# A nanobody against a Verrucomicrobiota UPF0102 protein

The target is the UPF0102 protein JOZ60_06690 from a Verrucomicrobiota bacterium.

Target sequence: MGEKIAADYLRRNGFRILYKNFRSRRGGEIDLVCRDRREETLVFVEVKTRTTDAFGPPYAGLIQAQQDRIIQGAKEWLRLLNDPRVPYRFDVVEVLLKPTTRVHLIRGAFQMPDDIYW

Starting nanobody, 124 residues: QVQLVESGGGLVQAGGSLTLSCVASGRTSRIKAMGWFRQAPGKEREFVAAINLRRGSTNYADSVKGRFTISRDDAKNTVYLQMNSLKPEETAVYYCAAADMYISSPLPPVYKYWGQGTQVTVSS

A model of the two together, with the target as the first chain:
């Protein structure tokens, strides 16, 4: 439910959906892989669906374990592109279902960590 | 807004060679990668080869490595697939594809533009 709402929102806002529910062999998980046509950027999207109108920000951040799974999935996706020269980022789409459906896109919700090996 | 037209298909004996061409027209400045896919009757479309048009890096399916070569002529907006030592199981419709990202990917969803295909038939 929330994932369909997020995909429809992204399409209306200039994204092309490339893949849904990507899973890598090493436990990587990405809800949506997208192309942001306006910024010409590859976007790895996590969809968070909420049904509550409770206090606090609608987006409370991703715990480190979830970020790690998304990052692992993104690394595998990027390897499959073979020698990519395309910018990429990590977004979160928050879908609040009550009292009415609202969608909030959080661009650049977190960053790829530095994997510097000397 | 981008059109891709394949040519060069036909009938060839096993062990023979064939060169496919793909000419791009329209808004060709949007084309940043090109590739070849093929589909045999009753099978899924499969990756053959791709080229990153900025870096010239290439990618090949394992089944064609060493026998097929992808190349380009930027002045003619054309990409070629040289196919040598052809096998009967390579009989298929061959499709040209193009992407708006600098990649050489085997993944069909990253390609935005597709040609109508050209038939290649390899007889035993």
């Amino acid at each position: 439910m929330g994932e369909k709402i997020a995909a429809d929102y992204l399409r209306r806002n200039g994204f092309r959906i490339l893949y849904k529910n990507f899973r890598s062999r090493r436990g990587g998980e990405i809800d949506l892989v997208c192309r942001d046509r306006r910024e010409e950027t590859l976007v790895f999207v996590e969809v968070k669906t909420r049904t509550t109108d409770a206090f606090g920000p609608p987006y409370a951040g991703l715990i480190q374990a979830q970020q790690d799974r998304i990052i692992q999935g993104a690394k595998e996706w990027l390897r499959l592109l073979n020698d990519p020269r395309v910018p990429y980022r990590f977004d979160v789409v928050e879908v609040l279902l009550k009292p009415t459906t609202r969608v909030h896109l959080i661009r650049g919700a977190f960053q790829m960590p530095d994997d510097i090996y000397w | 807004q981008v059109q891709l037209v394949e040519s060069g298909g036909g009938l060839v004996q096993a062990g023979g060679s064939l060169t496919l061409s793909c000419v791009a027209s329209g808004r060709t400045s949007r084309i940043k990668a090109m590739g070849w896919f093929r589909q045999a009757p009753g099978k899924e479309r499969e990756f053959v080869a791709a080229i990153n048009l900025r870096r010239g890096s290439t990618n090949y399916a394992d089944s064609v490595k060493g026998r097929f070569t992808i190349s380009r002529d930027d002045a003619k907006n054309t990409v070629y697939l040289q196919m040598n030592s052809l096998k009967p199981e390579e009989t298929a419709v061959y499709y040209c594809a193009a992407a708006d990202m600098y990649i050489s990917s085997p993944l069909p969803p990253v390609y935005k533009y597709w040609g109508q295909g050209t038939q290649v038939t390899v007889s035993s």

The site combines a hydrophobic helical patch (Trp77, Leu80, Leu81), the loop that follows it (Asn82 to Val86), and strands carrying Arg16, Leu18, Arg35 and Glu40, with Arg37 on a nearby loop. The nanobody engages it mostly through CDR3. Numbering is sequential along each chain and follows no antibody scheme. Every structure and binding effect here is computed, with no experiment behind it.

## Along the target's loop and strands

Round 1 makes Y102V in the starting sequence, our initial working design. Binder Tyr102 shares a backbone hydrogen bond with target Arg85. Predicted binding deteriorates. The variant has no reliable pose, so contacts cannot tell us why.

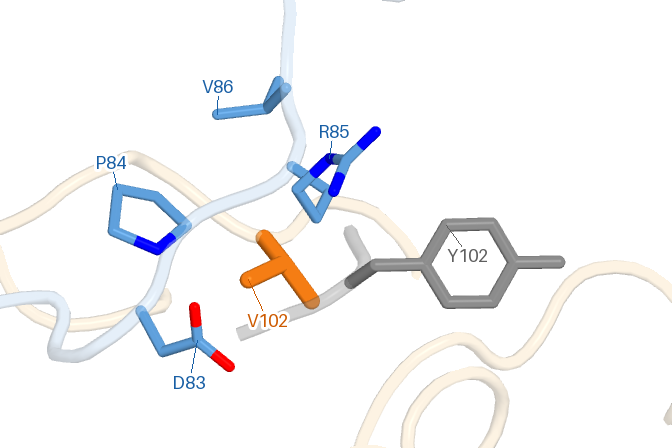
Y102V overlaid on the earlier pose near target Asp83 to Val86, with the old side chain gray, the new one orange and target residues blue. These views use one predicted model apiece and draw its polar contacts as dashes; the text goes by what most predictions agree on, which may be fewer bonds.

Round 2 tries Y102R, replacing the same tyrosine opposite target Arg85. The change is predicted to reduce affinity. Again the binder cannot be placed with confidence. Charge repulsion is conceivable, but would not explain the valine result.

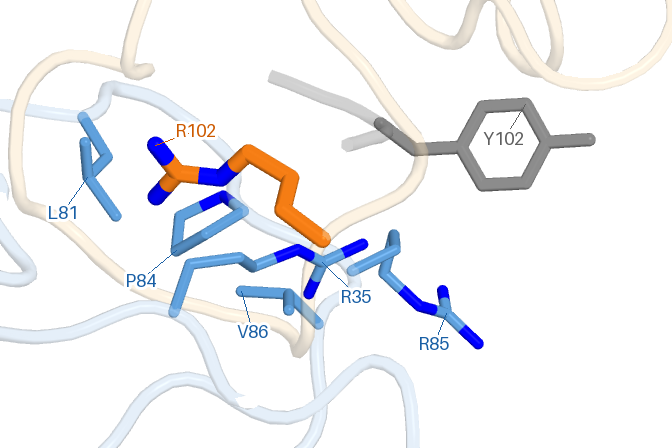
Y102R overlaid on the earlier pose, near target Arg35, Pro84 and Arg85.

Round 3 makes K32T in CDR1, where the lysine forms a salt bridge with target Glu40. Grafting it onto the working design loosens the modelled grip. No trustworthy pose emerges, but a short, neutral threonine cannot make that bridge, which is the likely cost.

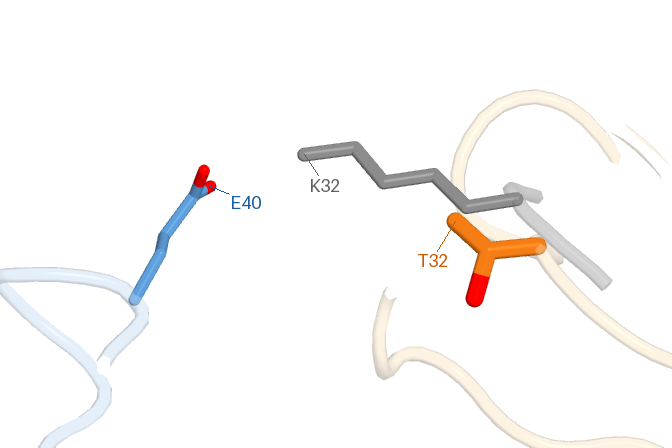
K32T beside target Glu40.

Round 4 combines M101Q/S105I. Binder Met101 rests against target Arg35 and Val86, while Ser105 touches target Leu81 and shares a backbone hydrogen bond with it. The prediction is a regression from the working design. With two mutations and an uncertain pose, the cause stays open.

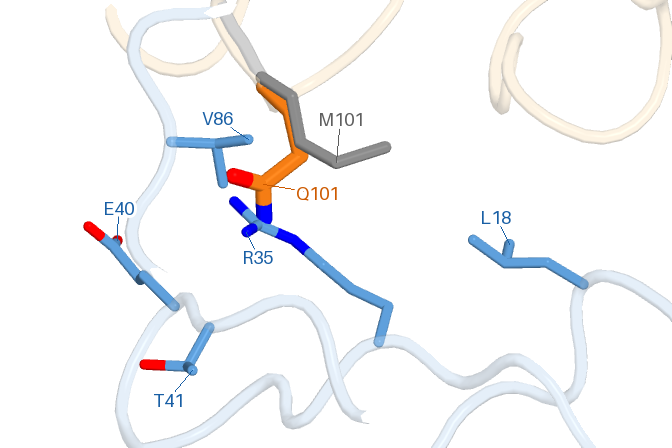
M101Q overlaid on the earlier pose, near target Leu18, Arg35 and Val86.

Round 5 makes I103V/S104G. Binder Ile103 lies against target Leu81 and Pro84, and Ser104 hydrogen-bonds to target Leu81 and Asn82. Computed binding weakens. There is no dependable structure, though trimming both side chains could sacrifice packing and make CDR3 floppier.

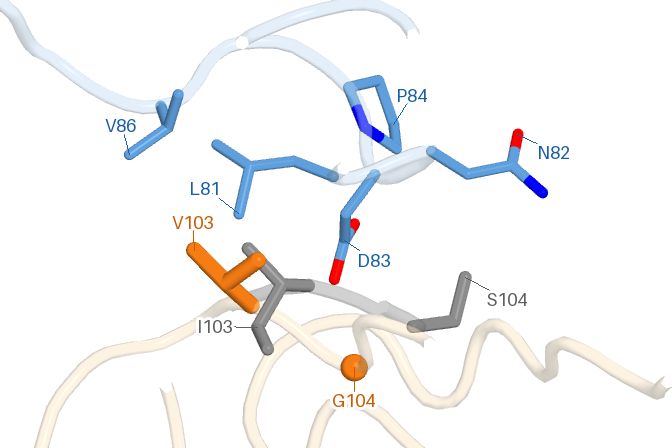
I103V/S104G beside target Leu81, Asn82 and Pro84.

Round 6 pairs R30S/M101W. Arg30 in CDR1 has no persistent target contact, and binder Met101 sits on target Arg35 and Val86. The pair is predicted to enhance affinity and becomes the working design.

Ser30 makes no lasting contact either, whereas Trp101 keeps both partners and adds target Leu18. Binder Ile103, Ser105 and Leu107 gain contacts around target Leu81 and Asp83, although Ser104 loses a hydrogen bond to target Asn82. The broad indole plausibly covers this hydrophobic surface better, but neither mutation is tested alone.

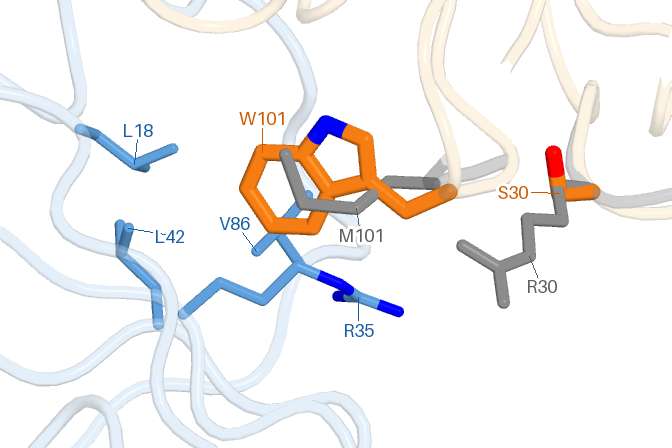
R30S/M101W, with the old binder overlaid on the new pose, and target Leu18, Arg35, Leu42 and Val86.

## The arginine edge and its neighbours

Round 7 makes Y102A/K112D. Binder Tyr102 now only grazes target Asp83, while Lys112 lies against target Arg16 and near the like charge of Arg37. These mutations tighten the predicted grip, and both are carried forward.

Ala102 has no stable contact, Asp112 forms salt bridges with both arginines, and the backbone of binder Tyr111 picks up a hydrogen bond to target Arg16. Removing a positive charge from this basic patch is a reasonable explanation, though the alanine's share is unknown.

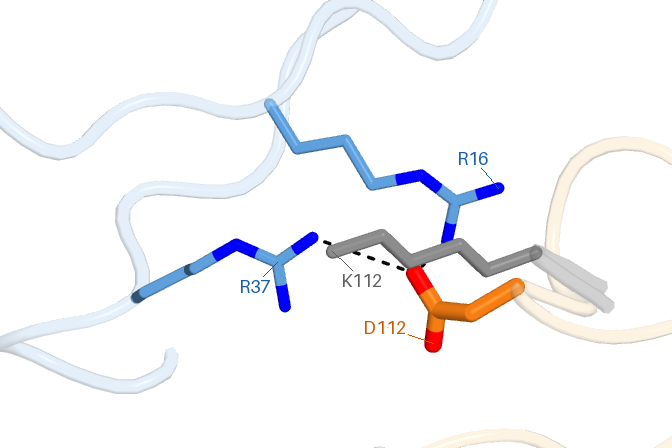
K112D with target Arg16 and Arg37.

Round 8 replaces two CDR3 prolines with P106I/P109E. Pro106 touches target Asn82; Pro109 rests on target Leu18 and hydrogen-bonds through its backbone to Arg16. The computed result is a large regression.

Ile106 only brushes target Leu80, and Glu109 lies against target Leu18 and Tyr19. The backbone bonds from binder positions 109 and 110 to target Arg16 disappear. Proline restricts the backbone, so one or both rings may help hold the loop in shape.

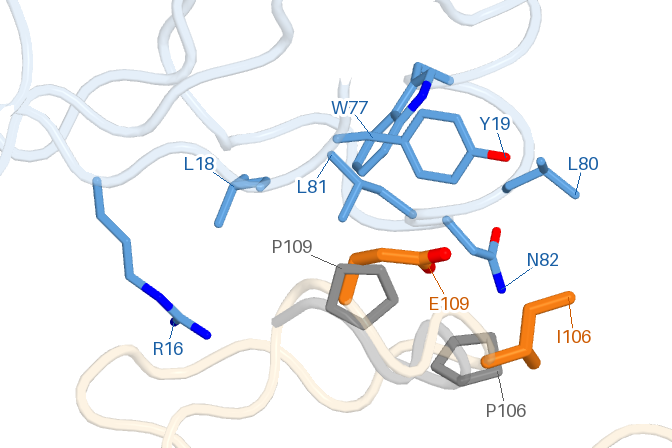
P106I/P109E among target Arg16, Leu18, Tyr19, Leu80 and Asn82.

Round 9 tests Y111R, at a tyrosine whose backbone hydrogen-bonds to target Arg16. Predicted binding deteriorates sharply. The pose is unresolved, but a new positive charge near target Arg16 and Arg37 may be repelled, or the ring may have supported CDR3.

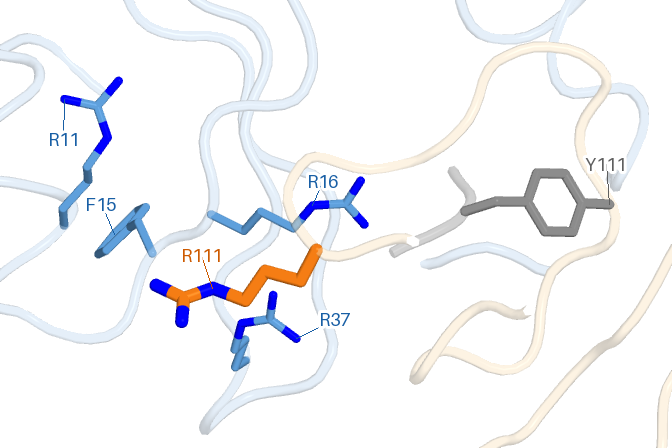
Y111R overlaid on the earlier pose, near target Arg11, Phe15, Arg16 and Arg37.

Round 10 makes P106R/V110S. Binder Pro106 contacts target Asn82, and the Val110 backbone bonds to target Arg16. The pair is expected to reduce affinity greatly. No convincing pose is found; losing proline's rigidity or valine's hydrophobic bulk could unsettle the loop.

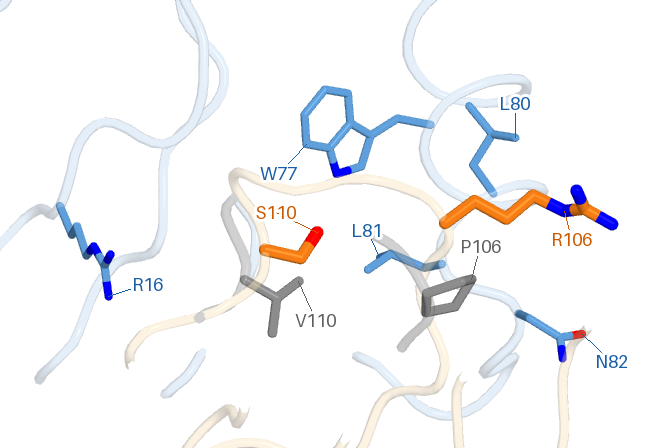
P106R/V110S near target Arg16, Leu80, Leu81 and Asn82.

## The helical patch

Round 11 combines R55W/L107F. Arg55 in CDR2 sits near the like-charged target Arg85, and binder Leu107 nestles among target Trp77, Leu80 and Leu81. The modelled grip loosens markedly.

Trp55 lies against target Arg85, while Phe107 keeps target Trp77 but trades both leucines for Tyr19. The flat ring may fit the helix poorly, although the tryptophan could also contribute to the loss.

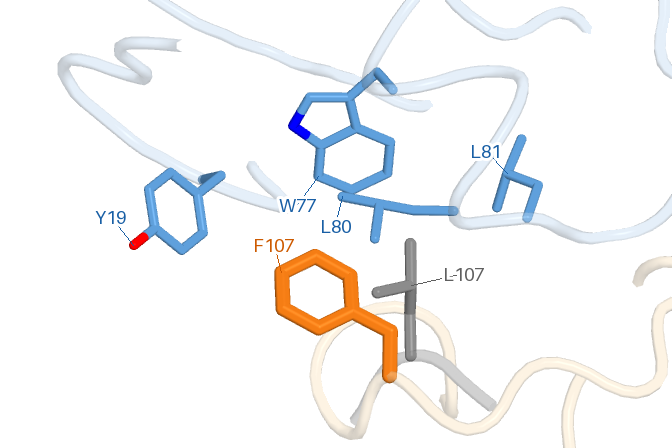
L107F with target Tyr19, Trp77, Leu80 and Leu81.

Round 12 tries L107Y/P109E, changing that helix-facing leucine and the proline on target Leu18 and Arg16. The prediction is a step back from the working design.

Glu109 preserves the proline's contacts, but Tyr107, like phenylalanine, touches target Tyr19 and Trp77 and leaves the leucines. CDR2 gains hydrogen bonds, while binder Lys32 loses target Glu40 and Trp101 loses target Val86. This suggests the binder shifts to accommodate the pair.

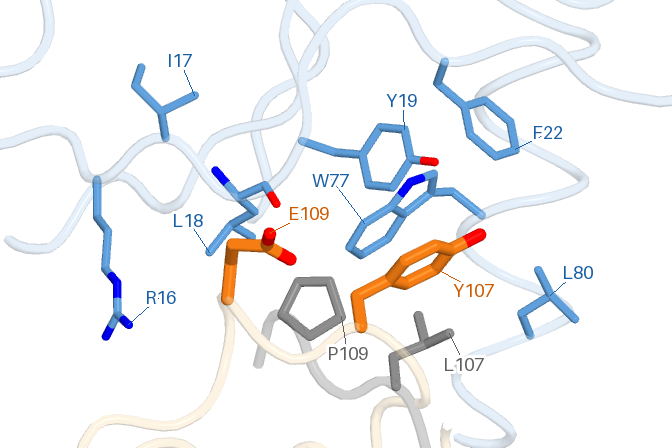
L107Y/P109E among target Arg16, Leu18, Tyr19, Trp77 and Leu80.

Round 13 makes L107Q alone, at the leucine contacting target Trp77, Leu80 and Leu81. Computed binding declines. Gln107 touches target Leu80 and hydrogen-bonds to its backbone, but loses the other partners. The polar bond apparently does not repay the lost hydrophobic packing.

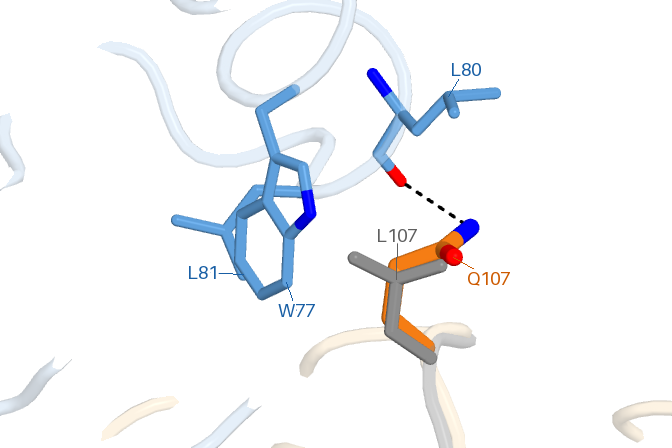
L107Q with target Trp77, Leu80 and Leu81.

## CDR3 across the strands and helix

Round 14 makes D100N/W101F. In the working design, binder Asp100 forms a salt bridge with target Arg37, and Trp101 spans target Leu18, Arg35, Leu42, Leu81 and Val86. The change is predicted to lower affinity substantially.

Asn100 merely skims target Arg35, and Phe101 no longer reaches target Leu18 or Leu81. Either the missing charge or the smaller ring could be responsible, and new hydrogen bonds from binder Ser104 to target Asn82 seem not to compensate.

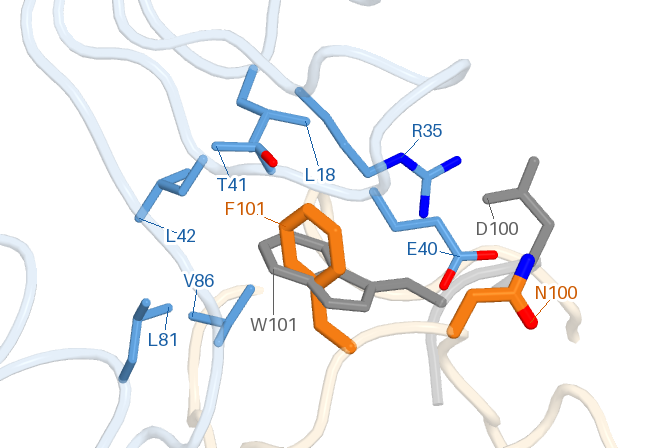
D100N/W101F among target Leu18, Arg35, Leu42, Leu81 and Val86.

Round 15 tests V110L, where the valine's backbone bonds to target Arg16. Adding it to the working design loosens the predicted grip. Leu110 reaches target Leu18 and Leu81, but the backbone bond goes, and binder Ile103 loses target Leu81 and Asp83. The larger side chain probably displaces existing contacts.

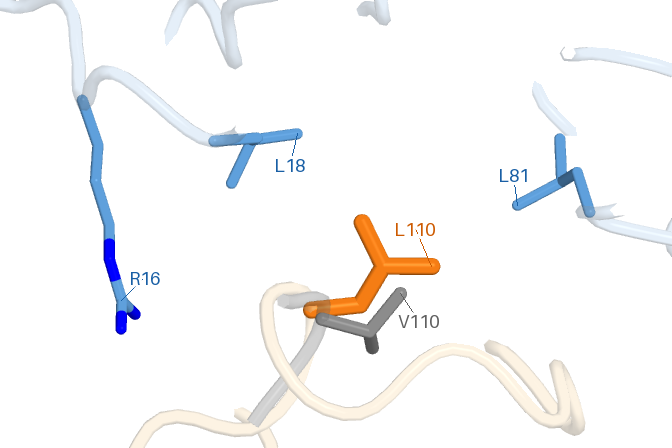
V110L with target Arg16, Leu18 and Leu81.

Round 16 pairs S105V/D112E. Binder Ser105 touches target Leu81 and hydrogen-bonds to its backbone; Asp112 bridges target Arg16 and Arg37. The computed outcome is a regression.

Val105 keeps the packing but has no hydroxyl for the hydrogen bond. Glu112 retains the bridge to target Arg37 and only leans on Arg16. Either lost polar interaction might account for the result.

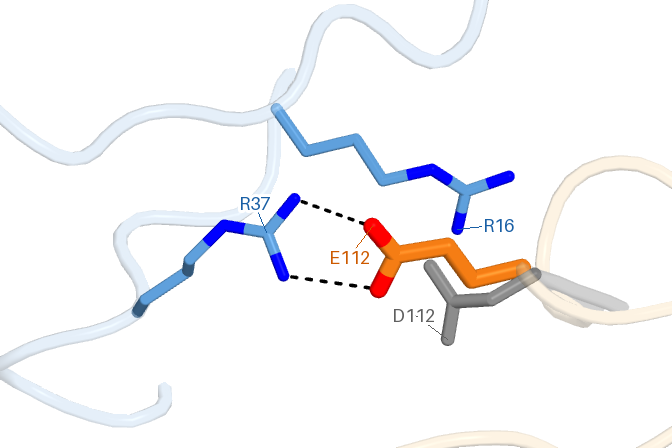
D112E with target Arg16 and Arg37.

Round 17 makes D112Q, neutralising the aspartate that bridges target Arg16 and Arg37. Predicted binding improves, and this becomes the working design.

Gln112 lies against target Arg16, with both salt bridges gone. Binder Asn52 gains a hydrogen bond to target Asp83, and Ser104 bonds to target Leu81 and Asn82, while binder Ile103, Ser105 and Leu107 give up some contact. The bridges are evidently dispensable in the model. Glutamine may let the binder settle differently against the target's loop, though the contacts do not fully explain the gain.

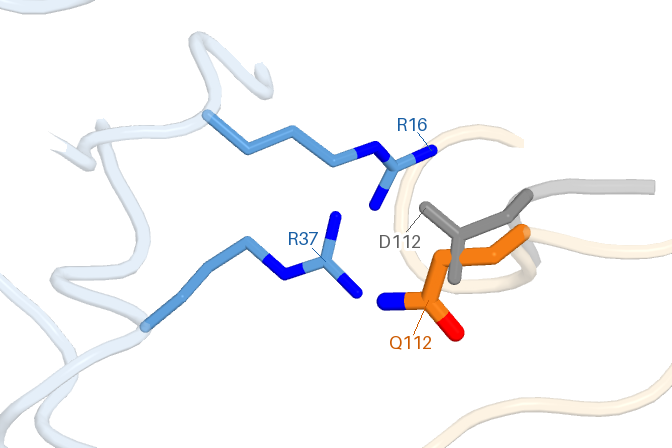
D112Q with target Arg16 and Arg37.

Round 18 makes D100M/L107K. Binder Asp100 now forms a salt bridge with target Arg35, and Leu107 rests on target Trp77 and Leu80. The modelled grip loosens greatly. No reliable pose results, but losing an acid beside arginine and placing a charge on a hydrophobic patch are both plausible costs.

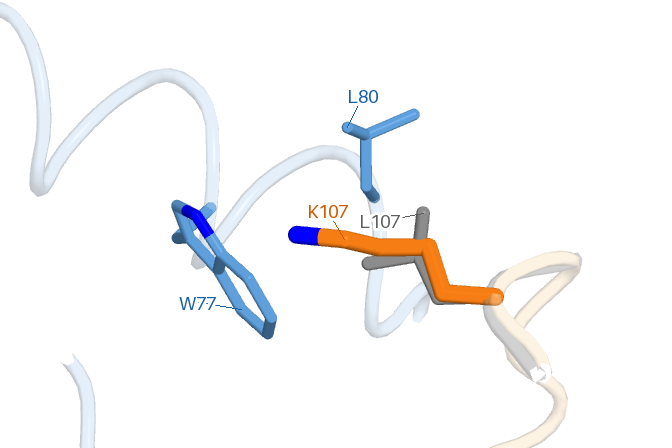
L107K overlaid on the earlier pose, near target Trp77 and Leu80.

## The whole interface

The best design comes from round 17 and carries R30S/M101W/Y102A/K112Q. It is predicted to bind far better than the start, with moderate confidence in the modelled interface.

Final sequence: QVQLVESGGGLVQAGGSLTLSCVASGRTSSIKAMGWFRQAPGKEREFVAAINLRRGSTNYADSVKGRFTISRDDAKNTVYLQMNSLKPEETAVYYCAAADWAISSPLPPVYQYWGQGTQVTVSS

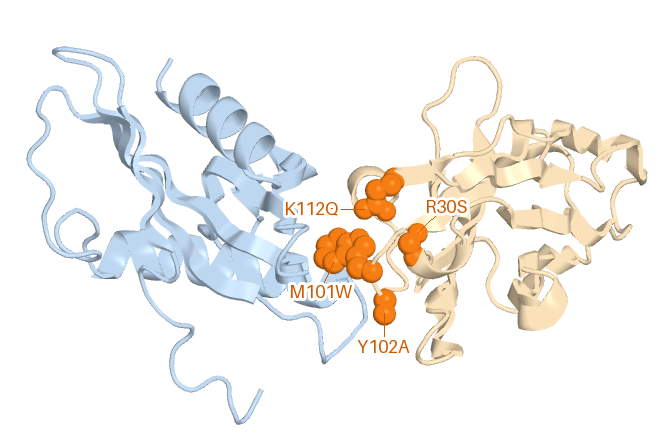
The final complex, with the target pale blue, the binder pale orange and side chains that differ from the start as orange spheres.

The predictions favor two hydrophobic anchors in CDR3. Tryptophan at 101 spans target Leu18, Arg35, Leu42, Leu81 and Val86, although that position is only ever changed alongside another. Leucine at 107 covers target Trp77 and Leu80, and every variant with an aromatic, polar or charged replacement fares worse.

Around these anchors, they favor binder Asp100 near target Arg35, a retained Lys32, and neutral glutamine at 112 against target Arg16. Binder Asn52 and Arg55 supply polar partners for target Asp83, while the small serines at 104 and 105 hydrogen-bond to the end of the target's helix. Alanine is accommodated at 102, where valine and arginine each weaken the starting design's predicted binding.

The models argue against adding positive charge to CDR3, enlarging binder Val110, or trimming Ile103 and Ser104 together. They also favor keeping binder Pro106, Pro109 and Tyr111, probably to preserve a loop shape that presents its backbone to target Arg16.